Redesigning a minibinder against an iron-containing alcohol dehydrogenase

The target is an iron-containing alcohol dehydrogenase from Duncaniella, possibly a single domain of it.

Target sequence: MLSYTPHGLSNAILLPSVMKFNRSANLRKYAEVTIACGAPVGKDDNETAQNGVDFICELSKTVGIPQKLSDLNIPQNAVDGMAKAAMEVQRLLKNNPREVTEQDARDIYNSLY

The site is largely helical. It offers nonpolar side chains such as Leu15, Val18, Val33, Leu59 and the loop residue Ile65, alongside polar Asn22, Lys29 and Tyr30. The 63-residue binder meets it mainly with two helices.

Starting binder: MSIEDALDKLLDAVRQYAADNGGSKERALRAEDAVIDLLLDDAPFFGDDVPRFLRRRRRRRRR

Modelled complex:
């Protein structure tokens, strides 16, 4: 049973989705990743940050990180419990660059089915 | 694959890509540090285990 542990957001499969969610709240740091890694620099911080998200997403696939939660044998009906568990660690979510609602967490998880 | 294994592979790939494109160990280390700093900002999504792992990995590099 997975429901008592808040590991739903602690899975590497979530990296691309979390980066996409937080990109607009931290454009400068995402752009810095692009520049430091030698990925393409865009015309402004917004484009450069998006290129960094795309770069990390592509590397994630290349190194074999699973792309779907169903590949980890996590049924989609577990999403509501995982989203609720994620919200129970409020002190950690307050430090996220962007506000996270339970619906945001559900949307992130559902995007991986 | 555990999240620690996945992060090791991702960060190794970041270092390798930067080394191949920049040609220096310093460039590769800066690229890795930039990604680690970003992941530490995103850490609330990943729980306490990810920040601990990332800081431990960075400490292992120090010589």
């Amino acid at each position: 049973m997975l429901s008592y542990t808040p590991h739903g957001l602690s899975n590497a499969i979530l990296l691309p989705s979390v980066m996409k969610f937080n990109r607009s709240a931290n454009l400068r740091k995402y752009a810095e990743v692009t520049i430091a890694c030698g990925a393409p620099v865009g015309k402004d911080d917004n484009e450069t940050a998006q290129n960094g998200v795309d770069f990390i997403c592509e590397l994630s696939k290349t190194v074999g990180i699973p792309q779907k939660l169903s590949d980890l044998n996590i049924p989609q009906n577990a999403v509501d419990g995982m989203a609720k568990a994620a919200m129970e660690v409020q002190r950690l979510l307050k430090n996220n660059p962007r506000e996270v609602t339970e619906q945001d967490a559900r949307d992130i998880y559902n995007s991986l089915y | 694959m555990s999240i620690e294994d996945a992060l090791d592979k991702l960060l190794d790939a970041v270092r390798q890509y930067a080394a191949d494109n920049g040609g220096s160990k310093e460039r590769a280390l800066r690229a890795e540090d930039a990604v680690i700093d970003l992941l530490l900002d995103d850490a609330p999504f990943f729980g306490d285990d990810v920040p601990r792992f990332l800081r431990r990995r960075r400490r292992r590099r120090r010589r």

All structures and binding changes here are computed predictions, not observations. Each trial makes replacements in the current lead, initially the starting binder. Replaced residues are always the binder's, and the residues they contact are the target's.

Trial 1. Q: Aspartate 42 to glutamine and proline 44 to alanine both alter the second helix. Asp42 touches Val18 and hydrogen-bonds to Asn22 and Tyr30; Pro44 rests on Leu92, Leu93, Asn95 and Asn96. Would this variant be preferred over the current lead?

A: No; neither is predicted to bind better. Gln42 keeps both hydrogen bonds, while Ala44 holds only the leucines. The negative charge and the proline's wider footprint both seem dispensable.

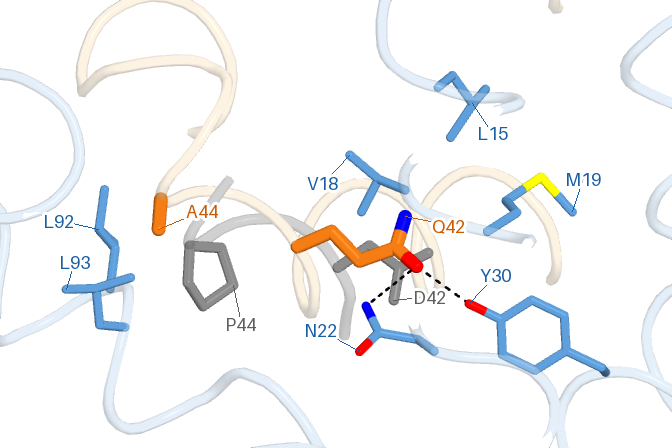
Aspartate 42 to glutamine and proline 44 to alanine near target Asn22, Tyr30 and Leu92, with old side chains gray, new ones orange and target residues blue. Only one of the repeated predictions is pictured each time, with dashes for its possible hydrogen bonds; only those that persist from model to model count as bonds in the text.

Trial 2. Q: Tyr17, in the first helix, lies against Cys37 and Phe55; Phe46, in the second, covers Ser10, Leu14, Leu15 and Val18. How do tyrosine 17 to arginine and phenylalanine 46 to alanine alter the interaction?

A: They leave the modelled interaction essentially unaltered. Arg17 lies along Phe55 and Leu59 and forms a salt bridge with Glu58, while Ala46 only grazes Leu92. Gains around the first helix may offset the lost ring at 46.

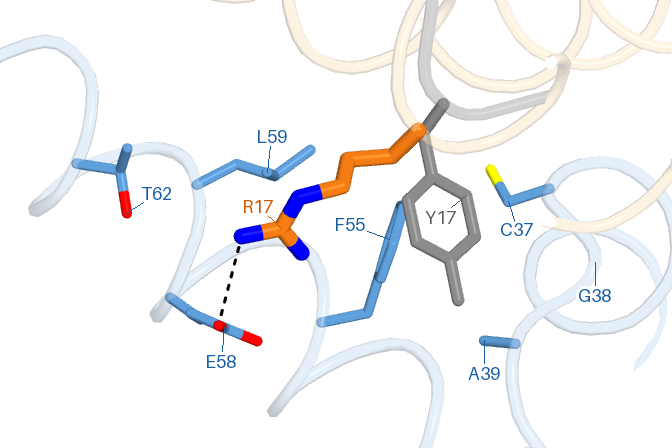
Tyrosine 17 to arginine beside target Phe55, Glu58 and Leu59.

Trial 3. Q: Leu7 skims Leu15, Lys9 leans on Val63, and Phe45 contacts Val18, Val100 and Ile108. With leucine 7 to phenylalanine, lysine 9 to glutamate and phenylalanine 45 to isoleucine, is binding tighter or looser?

A: Neither; predicted affinity roughly matches the current lead's. Phe7 finds Ala12, and Ile45 loses Ile108 but keeps both valines. Glu9 still leans on Val63, suggesting that this contact depends little on charge.

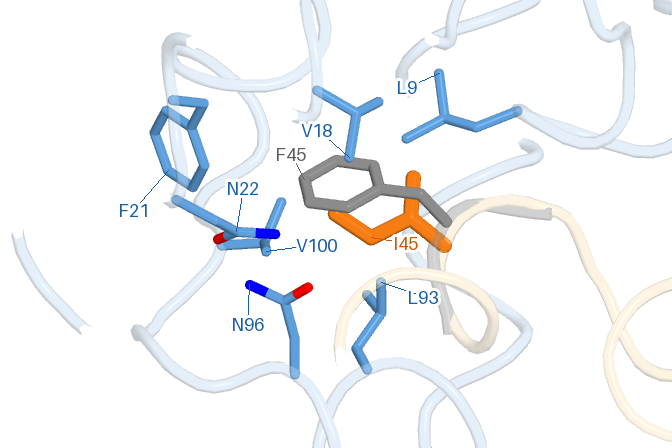
Phenylalanine 45 to isoleucine near target Val18 and Val100.

Trial 4. Q: Leu7 has only its light touch on Leu15, whereas Leu38 sits against Lys29, Tyr30 and Val33. What is the verdict on leucine 7 to tyrosine with leucine 38 to phenylalanine?

A: Neutral, with computed binding about unchanged. Tyr7 reaches Ala12, and Phe38 trades Lys29 for Met19. Both positions apparently have room for a ring.

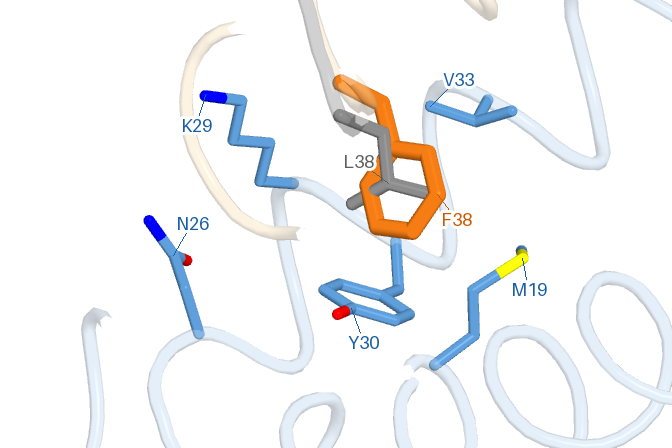
Leucine 38 to phenylalanine beside target Met19, Tyr30 and Val33.

Trial 5. Q: Leu10, in the first helix, rests on Leu59, and Ala31, in the second, on Cys37. Do leucine 10 to tyrosine and alanine 31 to lysine make a better binder?

A: No, a far poorer one is predicted. The complex cannot be modelled reliably, so the new contacts are unknown. Either larger side chain might crowd the interface.

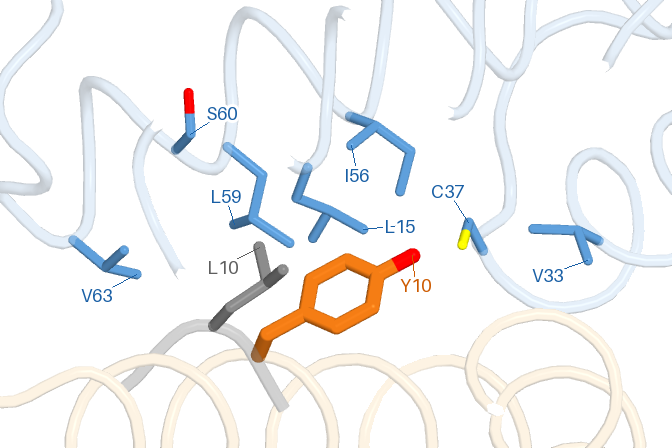
Leucine 10 to tyrosine with target Ile56, Leu59 and Val63.

Trial 6. Q: Asp37 brushes Lys29, Asp42 bonds to Asn22 and Tyr30, and Phe46 covers the patch around Leu15. Are aspartate 37 to glutamate, aspartate 42 to threonine and phenylalanine 46 to methionine neutral together?

A: Yes, about neutral in the prediction. Glu37 still brushes Lys29, Thr42 touches Val18 without either hydrogen bond, and Met46 keeps only Leu15. A new salt bridge from binder Asp48 to target Arg91 may compensate.

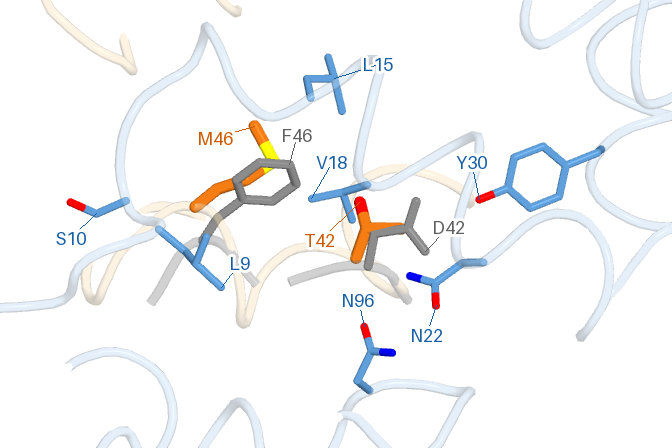
Aspartate 42 to threonine and phenylalanine 46 to methionine near target Leu15, Val18 and Asn22.

Trial 7. Q: Asp42 engages Val18, Asn22 and Tyr30, Pro44 the stretch around Leu93, and Phe46 the Leu15 patch. Would aspartate 42 to glutamine, proline 44 to glycine and phenylalanine 46 to leucine be preferred over the current lead?

A: Yes, the variant is predicted to bind better and becomes the current lead. Gln42 keeps both hydrogen bonds and adds Leu15, which Leu46 also contacts; Gly44 scarcely meets Leu92. Binder Asp41 gains target Pro97. Smaller side chains may let the helix settle differently. Gln42 brings no gain in trial 1, so credit stays with the combination.

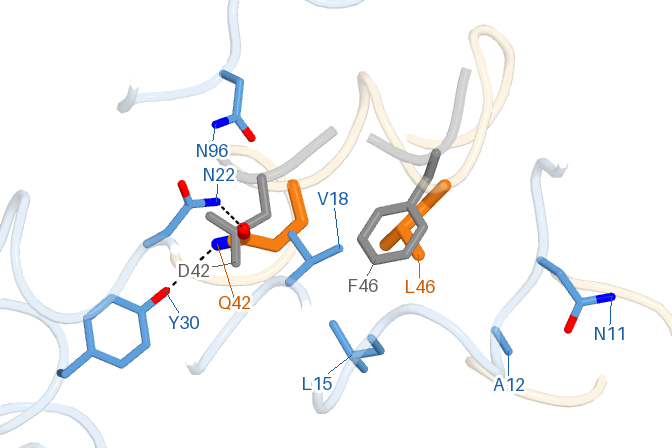
Aspartate 42 to glutamine and phenylalanine 46 to leucine near target Leu15, Asn22 and Tyr30.

Trial 8. Q: Tyr17 lies against Cys37 and Phe55, and Leu39 against Leu15. How do tyrosine 17 to isoleucine and leucine 39 to serine alter the interaction?

A: The modelled interaction is greatly diminished. Ile17 exchanges Cys37 for Leu59, Ser39 hardly reaches Leu15, and binder Gln42 loses Leu15 too. Uncovering that nonpolar residue is a plausible cost, though Ile17 may contribute.

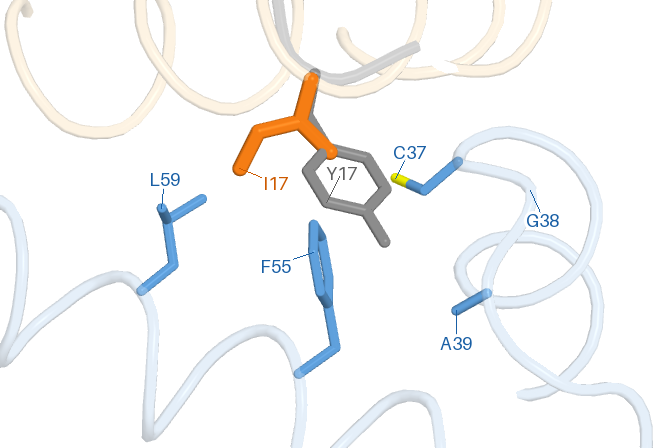
Tyrosine 17 to isoleucine beside target Cys37, Phe55 and Leu59.

Trial 9. Q: Met1, at the binder's tip, skims Val63, Gly64 and Ile65; Leu10 now contacts Ile56 and Leu59. With methionine 1 to tryptophan and leucine 10 to tyrosine, is binding tighter or looser?

A: Much looser, as predicted. Trp1 settles on Leu9, Gly64 and Ile65. Tyr10 adds Leu15, Ser60, Ile65 and a hydrogen bond to the Ile56 backbone. Yet binder Ala6, Lys9 and Val35 lose contacts, suggesting that the added bulk props the helices away.

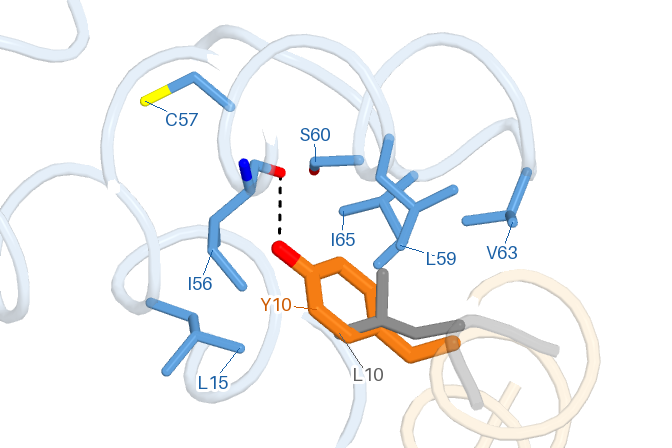
Leucine 10 to tyrosine among target Leu15, Ile56, Ser60 and Ile65.

Trial 10. Q: Gly44 scarcely meets Leu92, and Asp48, in a loop, has no lasting contact. What is the verdict on glycine 44 to isoleucine with aspartate 48 to arginine?

A: Unfavorable, with weaker predicted binding. Ile44 reaches Ala86, Val89, Gln90, Asn96 and Val100, while Arg48 grazes Glu88 and Leu92. Binder Asp41, Gln42 and Phe45 all give up contacts, so the helix may be shifting to accommodate isoleucine.

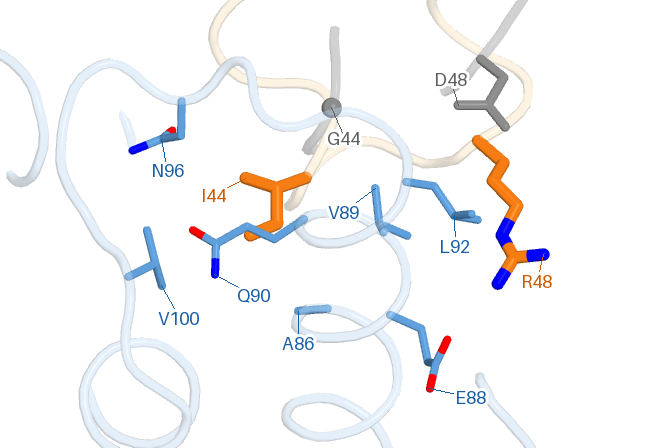
Glycine 44 to isoleucine and aspartate 48 to arginine near target Glu88, Val89 and Leu92.

Trial 11. Q: Leu10 contacts Ile56 and Leu59; Asp41 forms a salt bridge with Lys29 and touches Pro97. Do leucine 10 to phenylalanine and aspartate 41 to isoleucine make a better binder?

A: No, the predicted binder is far poorer. Ile41 touches the same partners but cannot pair with lysine's charge. Phe10 adds Ser60 and Ile65, while binder Lys9 and Val35 lose contacts, as with tyrosine. Ring bulk and the missing salt bridge could both matter.

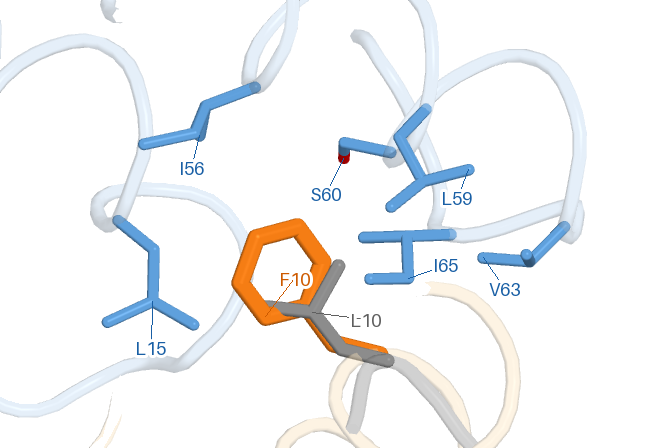
Leucine 10 to phenylalanine among target Ile56, Leu59, Ser60 and Ile65.

Trial 12. Q: Ser2 has no stable partner, and Leu10 rests on Ile56 and Leu59. Is serine 2 to threonine with leucine 10 to isoleucine a neutral change?

A: No, it is predicted to be beneficial and gives the new current lead. Thr2 skims Gly8 and Leu9, Ile10 turns to Ser60 and Ile65, and the backbone of binder Leu46 bonds to target Asn11. Isoleucine may fit here without a ring's crowding, though its effect is not separated from threonine's.

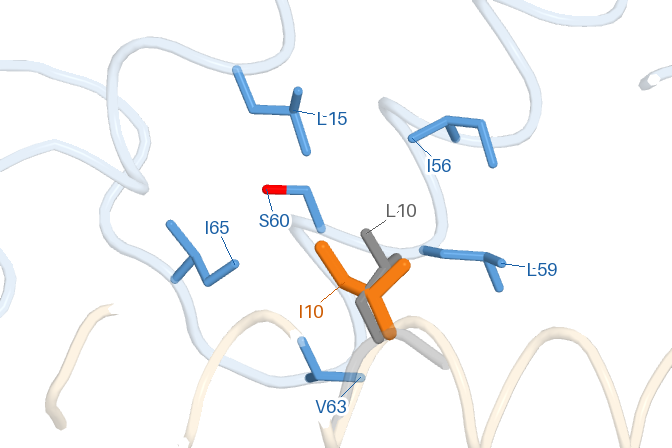
Leucine 10 to isoleucine among target Leu59, Ser60 and Ile65.

Trial 13. Q: Ala13 touches Leu59, Arg27 hydrogen-bonds to the Ile35 backbone, and Leu39 touches Leu15. Would alanine 13 to proline, arginine 27 to glutamine and leucine 39 to tyrosine be preferred over the current lead?

A: No, the current lead is expected to bind far better. Pro13 and Tyr39 keep their partners, and Gln27 bonds to the Ala36 backbone, but binder Val35, Asp37 and Asp41 lose contacts. Proline, lacking a backbone amide hydrogen, may distort the first helix, and tyrosine may fit poorly.

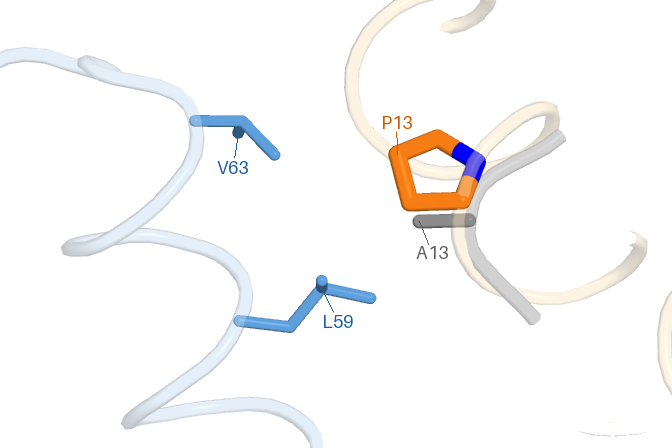
Alanine 13 to proline beside target Leu59 and Val63.

Trial 14. Q: Val14 lightly touches Cys37, Phe55, Ile56 and Leu59; Ala31 sits on Ala36 and Cys37; Gly47 skims Asn11. How do valine 14 to methionine, alanine 31 to phenylalanine and glycine 47 to glutamine alter the interaction?

A: The computed interaction is greatly diminished, and no trustworthy arrangement emerges. As in trial 5, position 31 grows, hinting at limited space there, although the other replacements could be responsible.

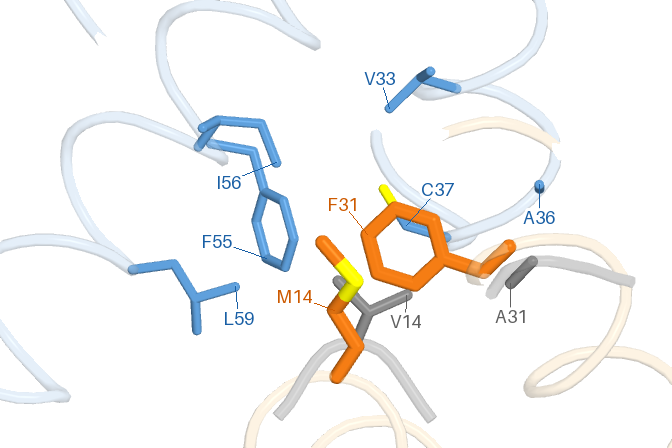
Alanine 31 to phenylalanine and valine 14 to methionine with target Ala36, Cys37 and Phe55.

Trial 15. Q: Ala43 makes no regular contact; Leu46 touches Leu15 and bonds through its backbone to Asn11. With alanine 43 to lysine and leucine 46 to isoleucine, is binding tighter or looser?

A: Far looser, by prediction. Lys43 grazes Asn95, and Ile46 touches Asn11 but loses the hydrogen bond and Leu15. Alanine at 46 also forgoes Leu15 in trial 2 with no net penalty, so the contacts do not fully explain this drop.

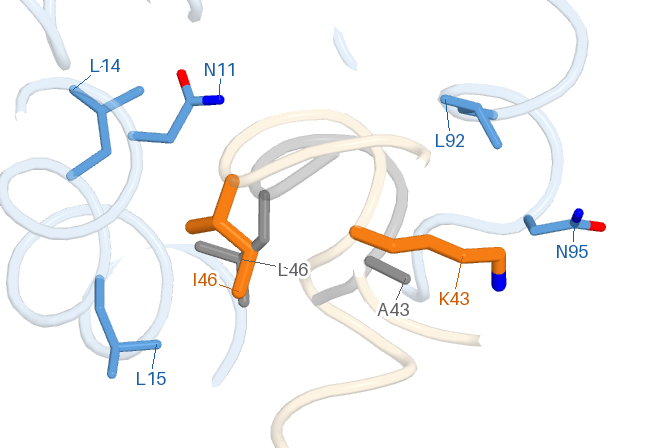
Leucine 46 to isoleucine and alanine 43 to lysine near target Asn11, Leu15 and Asn95.

Trial 16. Q: Ala18 just reaches Ala36 and Cys37, and Arg27 bonds to the Ile35 backbone. What is the verdict on alanine 18 to valine with arginine 27 to aspartate?

A: Favorable: predicted binding improves, and both replacements are kept. Val18 sits firmly on Cys37, while Asp27 gives up the hydrogen bond and only brushes Ala36. Valine may fill a small gap, but neither replacement is tested alone.

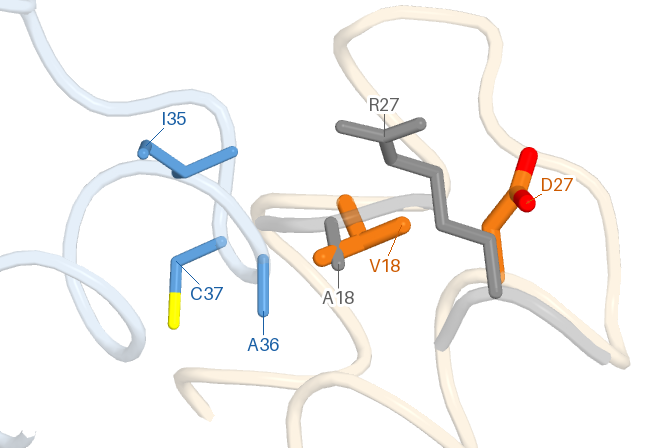
Alanine 18 to valine and arginine 27 to aspartate beside target Ile35, Ala36 and Cys37.

The best design combines the replacements from trials 7, 12 and 16. It is predicted to bind far better than the starting binder, with a confidently modelled interface.

Final binder: MTIEDALDKILDAVRQYVADNGGSKEDALRAEDAVIDLLLDQAGFLGDDVPRFLRRRRRRRRR

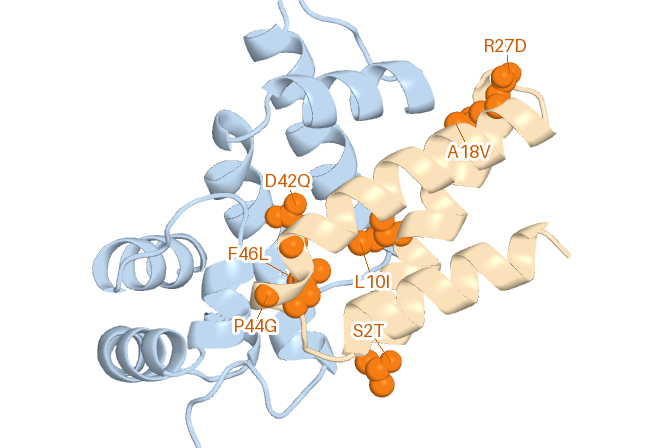
The whole final complex, with the target pale blue, the binder pale orange and side chains that differ from the start as orange spheres.

The predictions favor compact nonpolar side chains along much of this site, though the replacements come in groups and single preferences remain inferences. On the binder's first helix, Ile10 meets target Ile65, Ala13 meets Leu59, and Tyr17 and Val18 cover Cys37. On the second, small Ala31 faces target Ala36 and Cys37, Leu38 lies on Tyr30 and Val33, Leu39 and Leu46 share Leu15, and Phe45 reaches Val18, Val100 and Ile108.

For polar contacts, the favored design pairs binder Asp41 and Asp48 with target Lys29 and Arg91, and bonds Gln42 to target Asn22 and Tyr30. Binder position 44 does best with glycine, while 7 and 38 appear tolerant of rings.

The predictions argue against variants with rings at binder position 10, large side chains at 31, proline at 13, serine or tyrosine at 39, or isoleucine at 41, 44 or 46. They also caution against added bulk that gains contacts for one residue while its neighbors lose theirs.